# A minibinder interface on a Pseudomonas DUF1652 protein

An arginine near the start of a helix marked one edge of the site studied on this DUF1652 domain-containing protein from Pseudomonas. Beside it lay a patch of leucine, alanine, isoleucine and valine side chains. All structures and outcomes described here came from computation, and none was measured in an assay.

Target sequence: MLSHLELRHLFESAFLPTECKCTVSSDRTISIQLINPRTRKVEVSRSAVPISGLTSSRAIANLVAELKEELRIWPIAHQDLRHNRR

Starting binder (79 residues): MSKEEAIEQIFEELKNVGSFFEIKVLILMKYREYDPDDEEKYRRVFRKVSEAEQKYGFLSNSEELYLIGYKLVLEIFNQ

Backbone model:
Amino acid sequence: MLSHLELRHLFESAFLPTECKCTVSSDRTISIQLINPRTRKVEVSRSAVPISGLTSSRAIANLVAELKEELRIWPIAHQDLRHNRR
Amino acid sequence: MSKEEAIEQIFEELKNVGSFFEIKVLILMKYREYDPDDEEKYRRVFRKVSEAEQKYGFLSNSEELYLIGYKLVLEIFNQ
């Protein structure tokens, strides 16, 4: 079982170049925010994820994959605006 | 847990991984079960698997993932 600090570090490194803010709460849940580094807008947010459900590599990998997919399937207008901004 | 037990469990799981990221997490979790107290060694393992991810993170074929994971596990646990 990874420690809370190790788990946070893993999630924060998993989404680069998208910034991930990962917070571990005293109720043993984790909150994950994926932040656009240019606009500082939260693009994807997941809260109150029980750490008890993150006890296998498959569970962690599935959560990361799910969040990455949410990041990819944003509305096309937002993707176009973000892609065209310099 | 012994080194040999950790390695065997990882090899069994490697048969069914779907991505390199899953291999990375698998190795880190099993390494922590094997060596729960040495934070510096864990950080070195984390760095090693992350470097491998930069080279092999694009792989999606299960046979290629297995072969790369197998090699990486031996490098990490037998050093």

The binder initially faced the target mainly through its second helix, with Phe21, Val25 and Met29 covering the nonpolar patch. Binder Glu22 and Arg32 formed salt bridges with target Arg58 and Glu6, respectively. Each trial introduced mutations into the best binder so far, termed the baseline.

## The second helix and its neighbours

In trial 1, N16Y, V25F and L26Y gave a far less stable predicted interface. Binder Val25 had fitted among target Leu10, Ser57 and Ile60, Asn16 had made a backbone hydrogen bond with target Arg58, and Leu26 had grazed target Ser57. The variant could not be placed reliably. A phenyl ring may have overfilled the valine's space, although the three effects were inseparable.

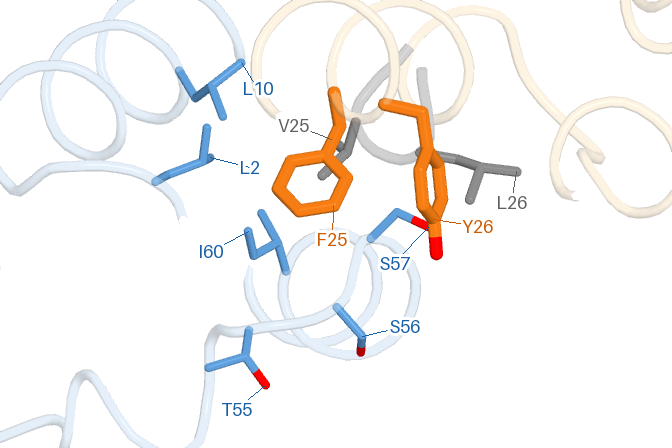
V25F and L26Y near target Leu10, Ser57 and Ile60, with old side chains gray, new ones orange and target residues blue. Only one of the repeated predictions is pictured each time, with dashes for its possible hydrogen bonds; a bond that most other predictions lack is treated as absent in the text.

Trial 2 combined E22S and E33D, and the computed verdict was a large loss, again without a dependable pose. Binder Glu33 had only brushed target Met1. The likelier cause was the serine, which lacked the charge and reach of Glu22 for pairing with target Arg58.

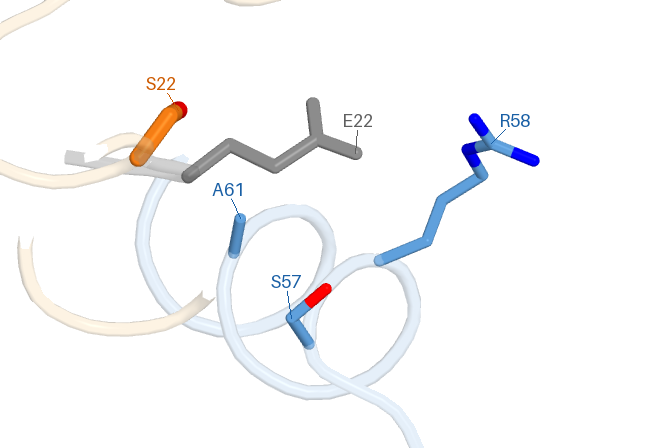
E22S beside target Ser57, Arg58 and Ala61.

With R32K and Y56N in trial 3, the binder was predicted to grip the target better. Lys32 kept the salt bridge to target Glu6 but gave up the arginine's packing against target Leu2. Binder position 56, in the third helix, made no lasting contact in either form. The contacts did not explain the gain, and both mutations entered the baseline.

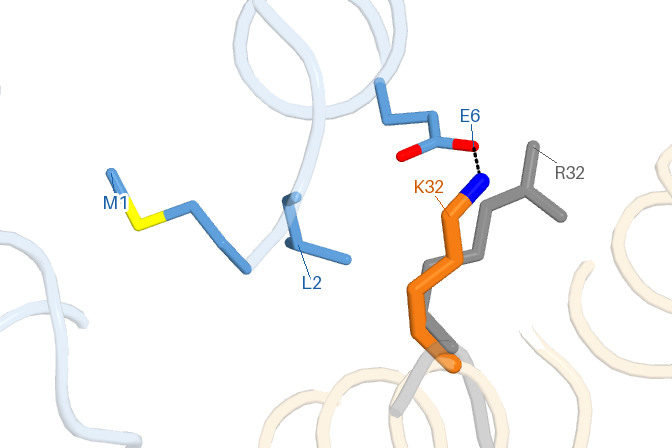
R32K with target Met1, Leu2 and Glu6.

## The third helix and the polar rim

The G18R, K24M and E53Y variant of trial 4 was a better predicted binder than the baseline. Glu53 had made no persistent contact, whereas Tyr53 packed against target Ala14 and hydrogen-bonded to both its backbone and target Lys68. Met24 retained the lysine's contact with target Leu10, a natural partner for a nonpolar chain, but lost its hydrogen bond to target Ser13. Binder loop position 18 stayed out of steady contact, and binder Tyr42 left target Leu2. The new tyrosine plausibly contributed, though it was not tested alone. All three mutations were carried forward.

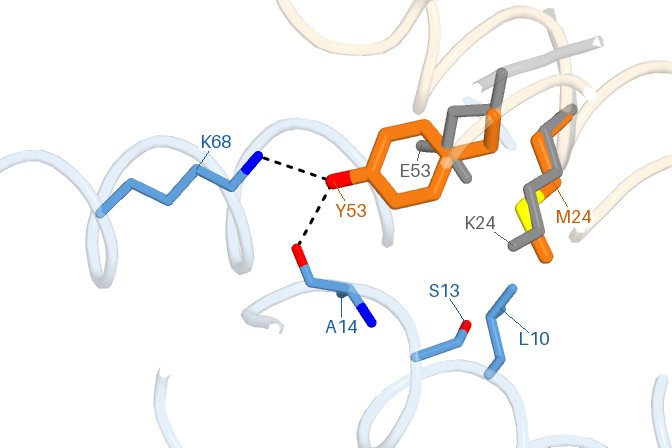
K24M and E53Y with target Leu10, Ser13, Ala14 and Lys68.

With N16G, Q54R and I68E in trial 5, predicted binding weakened. Gly16 only skimmed target Arg58 where Asn16 had made a backbone hydrogen bond, perhaps because glycine loosened the first helix. Arg54 lost the bond from Gln54 to the backbone of target Ser13, and binder position 68 remained off the interface. Added packing of binder Glu22 against target Ser57 evidently did not compensate.

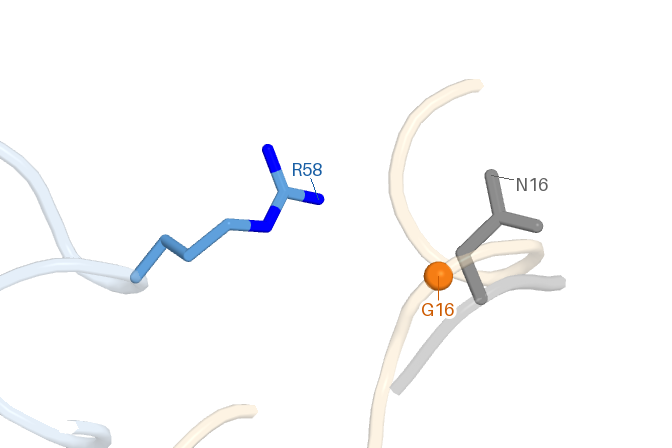
N16G next to target Arg58.

In trial 6, M29K, Q54R and S60T left the modelled interface much less stable. Binder Met29 had rested on target Leu2, Thr55, Ser56 and Ser57. Lys29 still packed against Leu2 and Ser56 and hydrogen-bonded to the Thr55 backbone, but placing a charge there may have been costly. Arg54 again lost the bond to target Ser13, while binder loop position 60 had no regular partner.

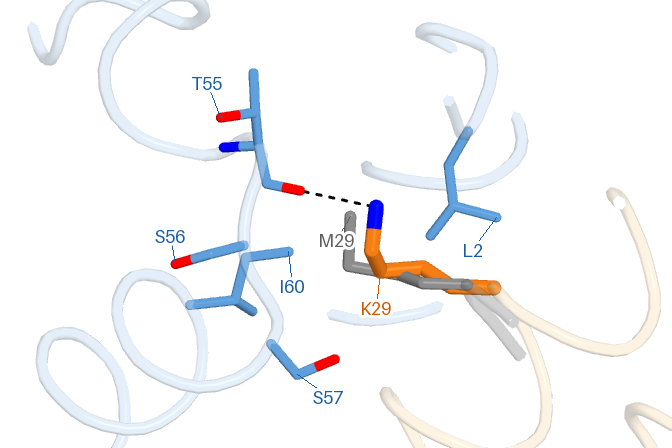
M29K among target Leu2, Thr55, Ser56, Ser57 and Ile60.

Trial 7, comprising Y53E and S62K, was a large predicted loss. Restoring glutamate removed the tyrosine's packing and both hydrogen bonds, and no salt bridge with target Lys68 replaced them. Because binder position 62 was off the interface throughout, the result pointed to Tyr53 as an anchor.

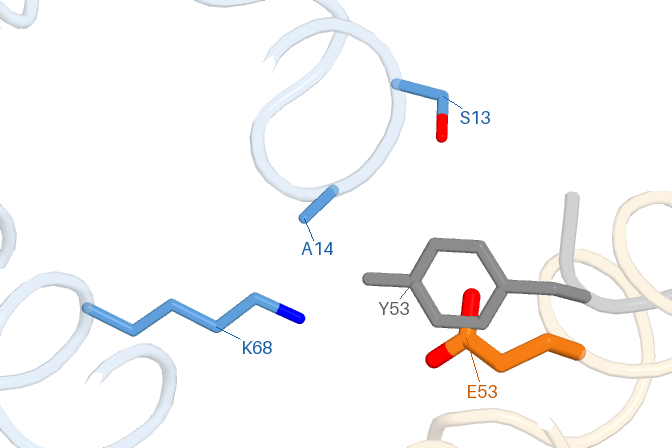
Y53E near target Ser13, Ala14 and Lys68.

## The nonpolar patch and its flanking charges

With F21L, E22K and M24G in trial 8, the predicted grip was far worse, and no trustworthy pose emerged. Binder Phe21 had spanned target Leu10, Ala14, Ile60, Ala61 and Val64, a wide area for leucine to cover. Lysine at 22 would have confronted target Arg58 with a like charge, and glycine at 24 removed the side chain that met target Leu10. Any of these could have contributed.

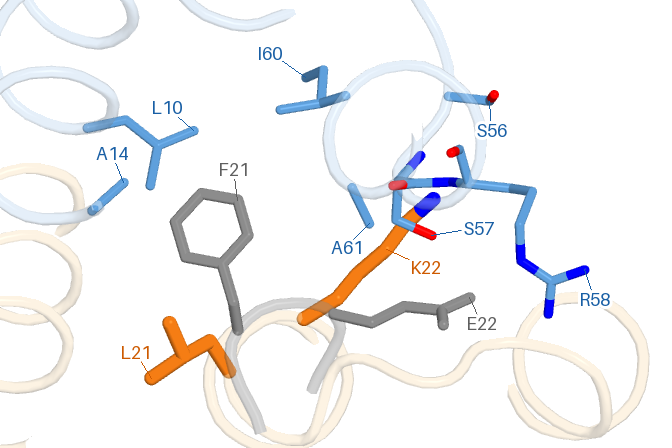
F21L and E22K, overlaid on the earlier design's pose, near target Leu10, Ala14, Arg58 and Ala61.

The N16D, K32E and Y42V variant of trial 9 was expected to bind far worse than the baseline, and its position on the target was uncertain. Binder Lys32 and Tyr42 had both contacted target Glu6. Charge reversal at 32 probably turned attraction into repulsion, while valine offered less packing surface than tyrosine. The effect of Asp16 on the bond to target Arg58 could not be judged.

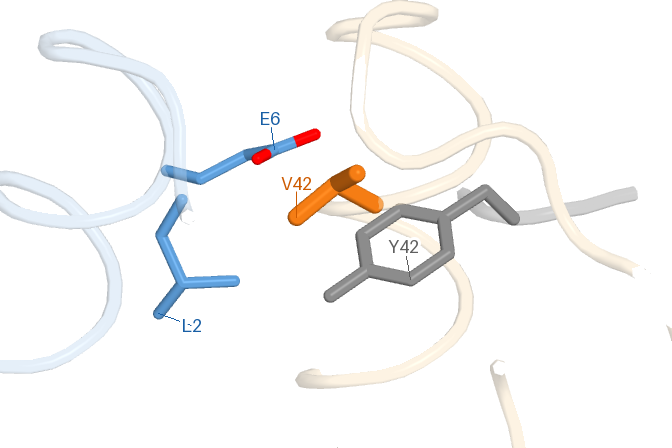
Y42V, superimposed on the earlier design's pose, with target Leu2 and Glu6.

With E22Y and L26Y in trial 10, computed binding weakened sharply. Tyr22 lay against target Ser57, Arg58 and Ala61 but could not form the salt bridge. Tyr26 packed against target Ser57, and binder Phe46 gained contact with target Glu6. Meanwhile, binder Asn16 lost its bond to target Arg58 and binder Met29 left target Thr55. Extra aromatic packing apparently did not replace the polar interactions.

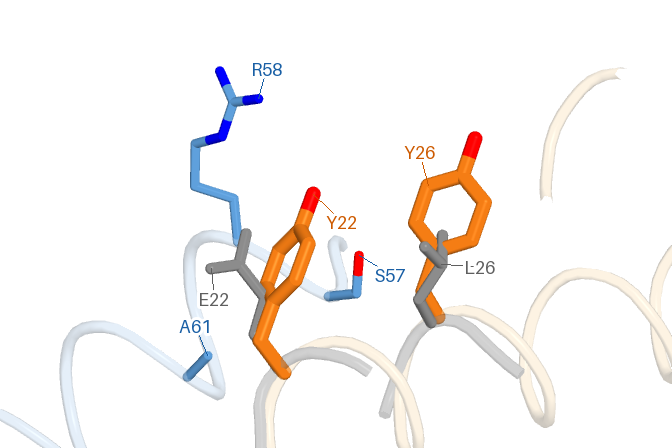
E22Y and L26Y against target Ser57, Arg58 and Ala61.

## Around the target's amino-terminal region

In trial 11, L26I, M29L and K32I made the predicted interface less stable. Ile26, like the leucine, hardly reached target Ser57, and Leu29 exchanged contact with target Thr55 for Met1. Ile32 only brushed target Met1, Leu2 and Glu6. The missing salt bridge was the most apparent explanation.

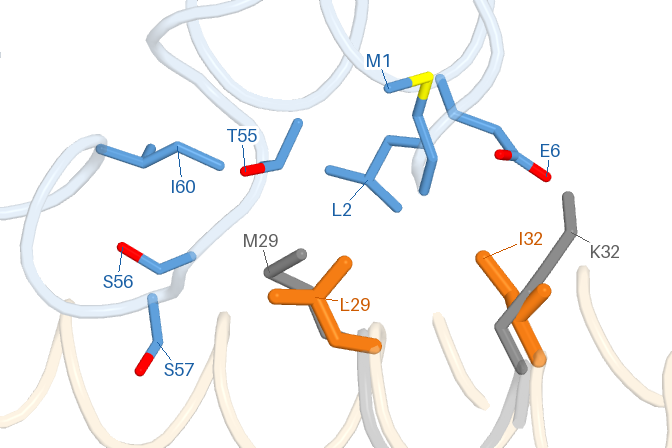
M29L and K32I near target Met1, Leu2, Glu6 and Thr55.

Trial 12 introduced Y42F, S50A and I68E, and the computed verdict was a gain. Phe42 packed against target Glu6 as the tyrosine had, suggesting that the hydroxyl was dispensable. Ala50 gave up a marginal contact with target Ser13, and binder position 68 again had no stable partner. The contacts offered no clear reason for the improvement. All three mutations joined the baseline.

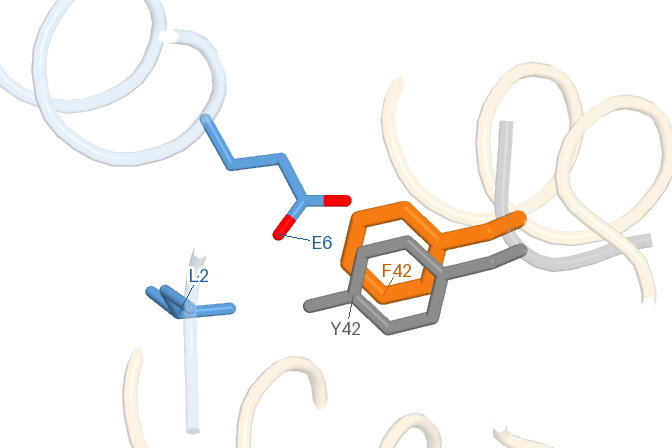
Y42F beside target Leu2 and Glu6.

With F21I, L26N and F46K in trial 13, the modelled grip was much worse. Ile21 reached target Ala61 and Val64 but lost Leu10, Ala14 and Ile60. Binder Phe46 had packed against target His9 and Leu10, whereas Lys46 merely grazed Glu6 and His9. A new hydrogen bond from Asn26 to target Ser57 seemingly could not offset the loss of two rings.

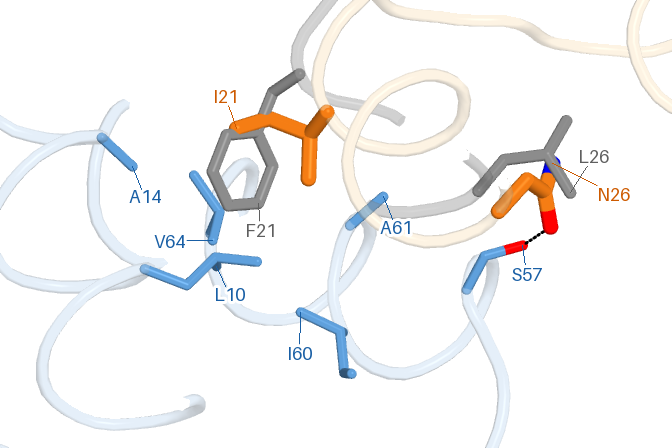
F21I and L26N with target Leu10, Ala14, Ser57, Ile60, Ala61 and Val64.

The E22D, F42L and F46M variant of trial 14 was a far poorer predicted binder than the baseline. Asp22 kept the negative charge but lost the salt bridge to target Arg58, suggesting that length also mattered. Leu42 scarcely met target Glu6, and Met46 shifted from target His9 and Leu10 to Glu6 and His9. Binder Leu28 gained packing against target Leu2 and binder Lys32 a hydrogen bond to the target Met1 backbone, without rescuing the variant.

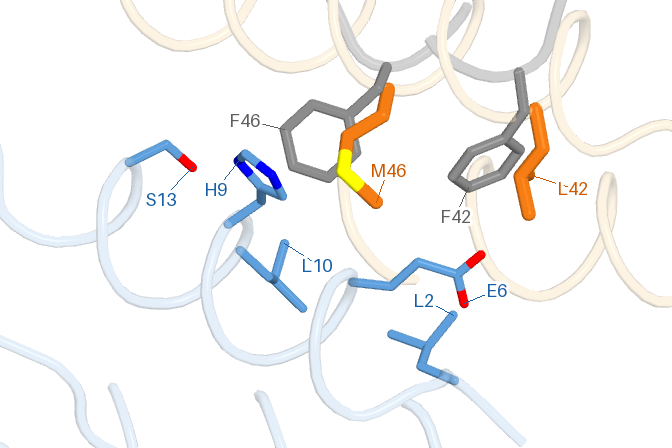
F46M and F42L near target Glu6, His9 and Leu10.

## Across the centre of the site

With E22W and Q54W in trial 15, predicted binding weakened greatly, and no credible pose was obtained. Tryptophan at 22 removed the negative charge facing target Arg58, and at 54 it replaced the amide that had bonded to the target Ser13 backbone. The bulk of either ring may also have interfered.

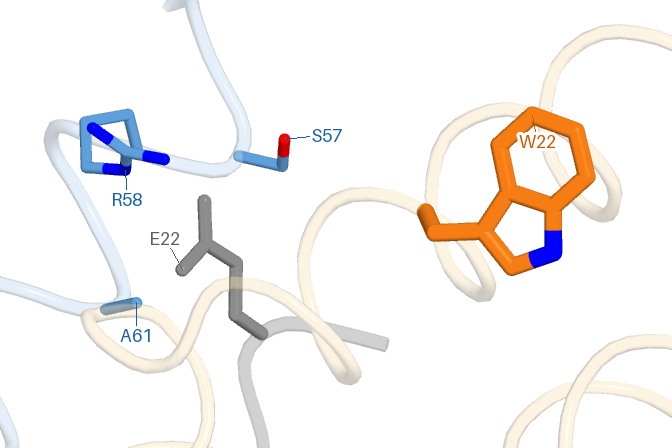
E22W, laid onto the earlier design's pose, with target Ser57, Arg58 and Ala61.

In trial 16, V25L and Y53F produced a much less stable computed interface. Leu25 kept the valine's contacts and added target Ala61, and binder Leu26 settled against target Ser57, but binder Phe21 lost target Ile60, possibly through crowding. Phe53, lacking the hydroxyl, lost both hydrogen bonds and the Ala14 packing, only brushing target Ser13. Binder Gln54 also lost its bond to that serine. The two mutations' shares were unresolved.

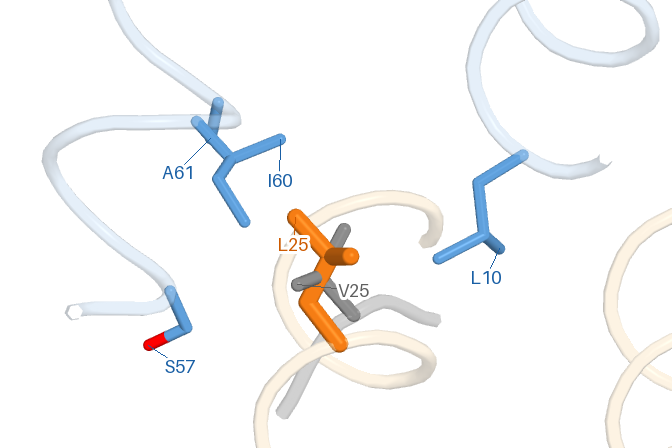
V25L among target Leu10, Ser57, Ile60 and Ala61.

## What the predictions favored

The best design came from trial 12 and carried G18R, K24M, R32K, Y42F, S50A, E53Y, Y56N and I68E. Its interface was modelled confidently, and it was predicted to bind far better than the starting design.

Final binder: MSKEEAIEQIFEELKNVRSFFEIMVLILMKYKEYDPDDEEKFRRVFRKVAEAYQKNGFLSNSEELYLEGYKLVLEIFNQ

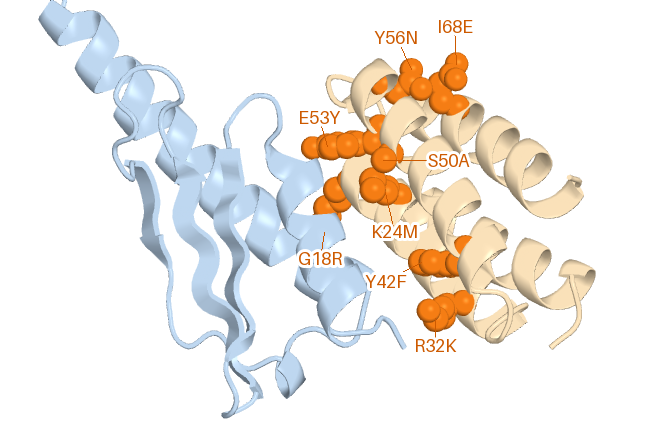
The final complex, with the target pale blue, the binder pale orange and side chains differing from the start shown as orange spheres.

The predictions favored a nonpolar centre, with binder Phe21 and Phe46 providing broad rings, Val25 a compact side chain and Met24 an additional contact, all meeting at target Leu10. Binder Met29 covered target Leu2, Ser56 and Ser57. On the flanks, they favored glutamate at binder position 22 for target Arg58, and lysine at 32 with a ring at 42 for target Glu6. Binder Tyr53 linked target Ala14 and Lys68, while binder Asn16 and Gln54 supplied hydrogen bonds involving backbone atoms.

Although mutations were always tested in groups, the predictions argued against shortening, neutralizing or reversing Glu22, removing the positive charge at 32, enlarging Val25, placing lysine at 29 or 46, replacing Phe21 with an aliphatic residue, or losing the Tyr53 hydroxyl. Binder Arg18 ended up close to the like charge of target Arg58, so its retention was not evidence of a useful contact.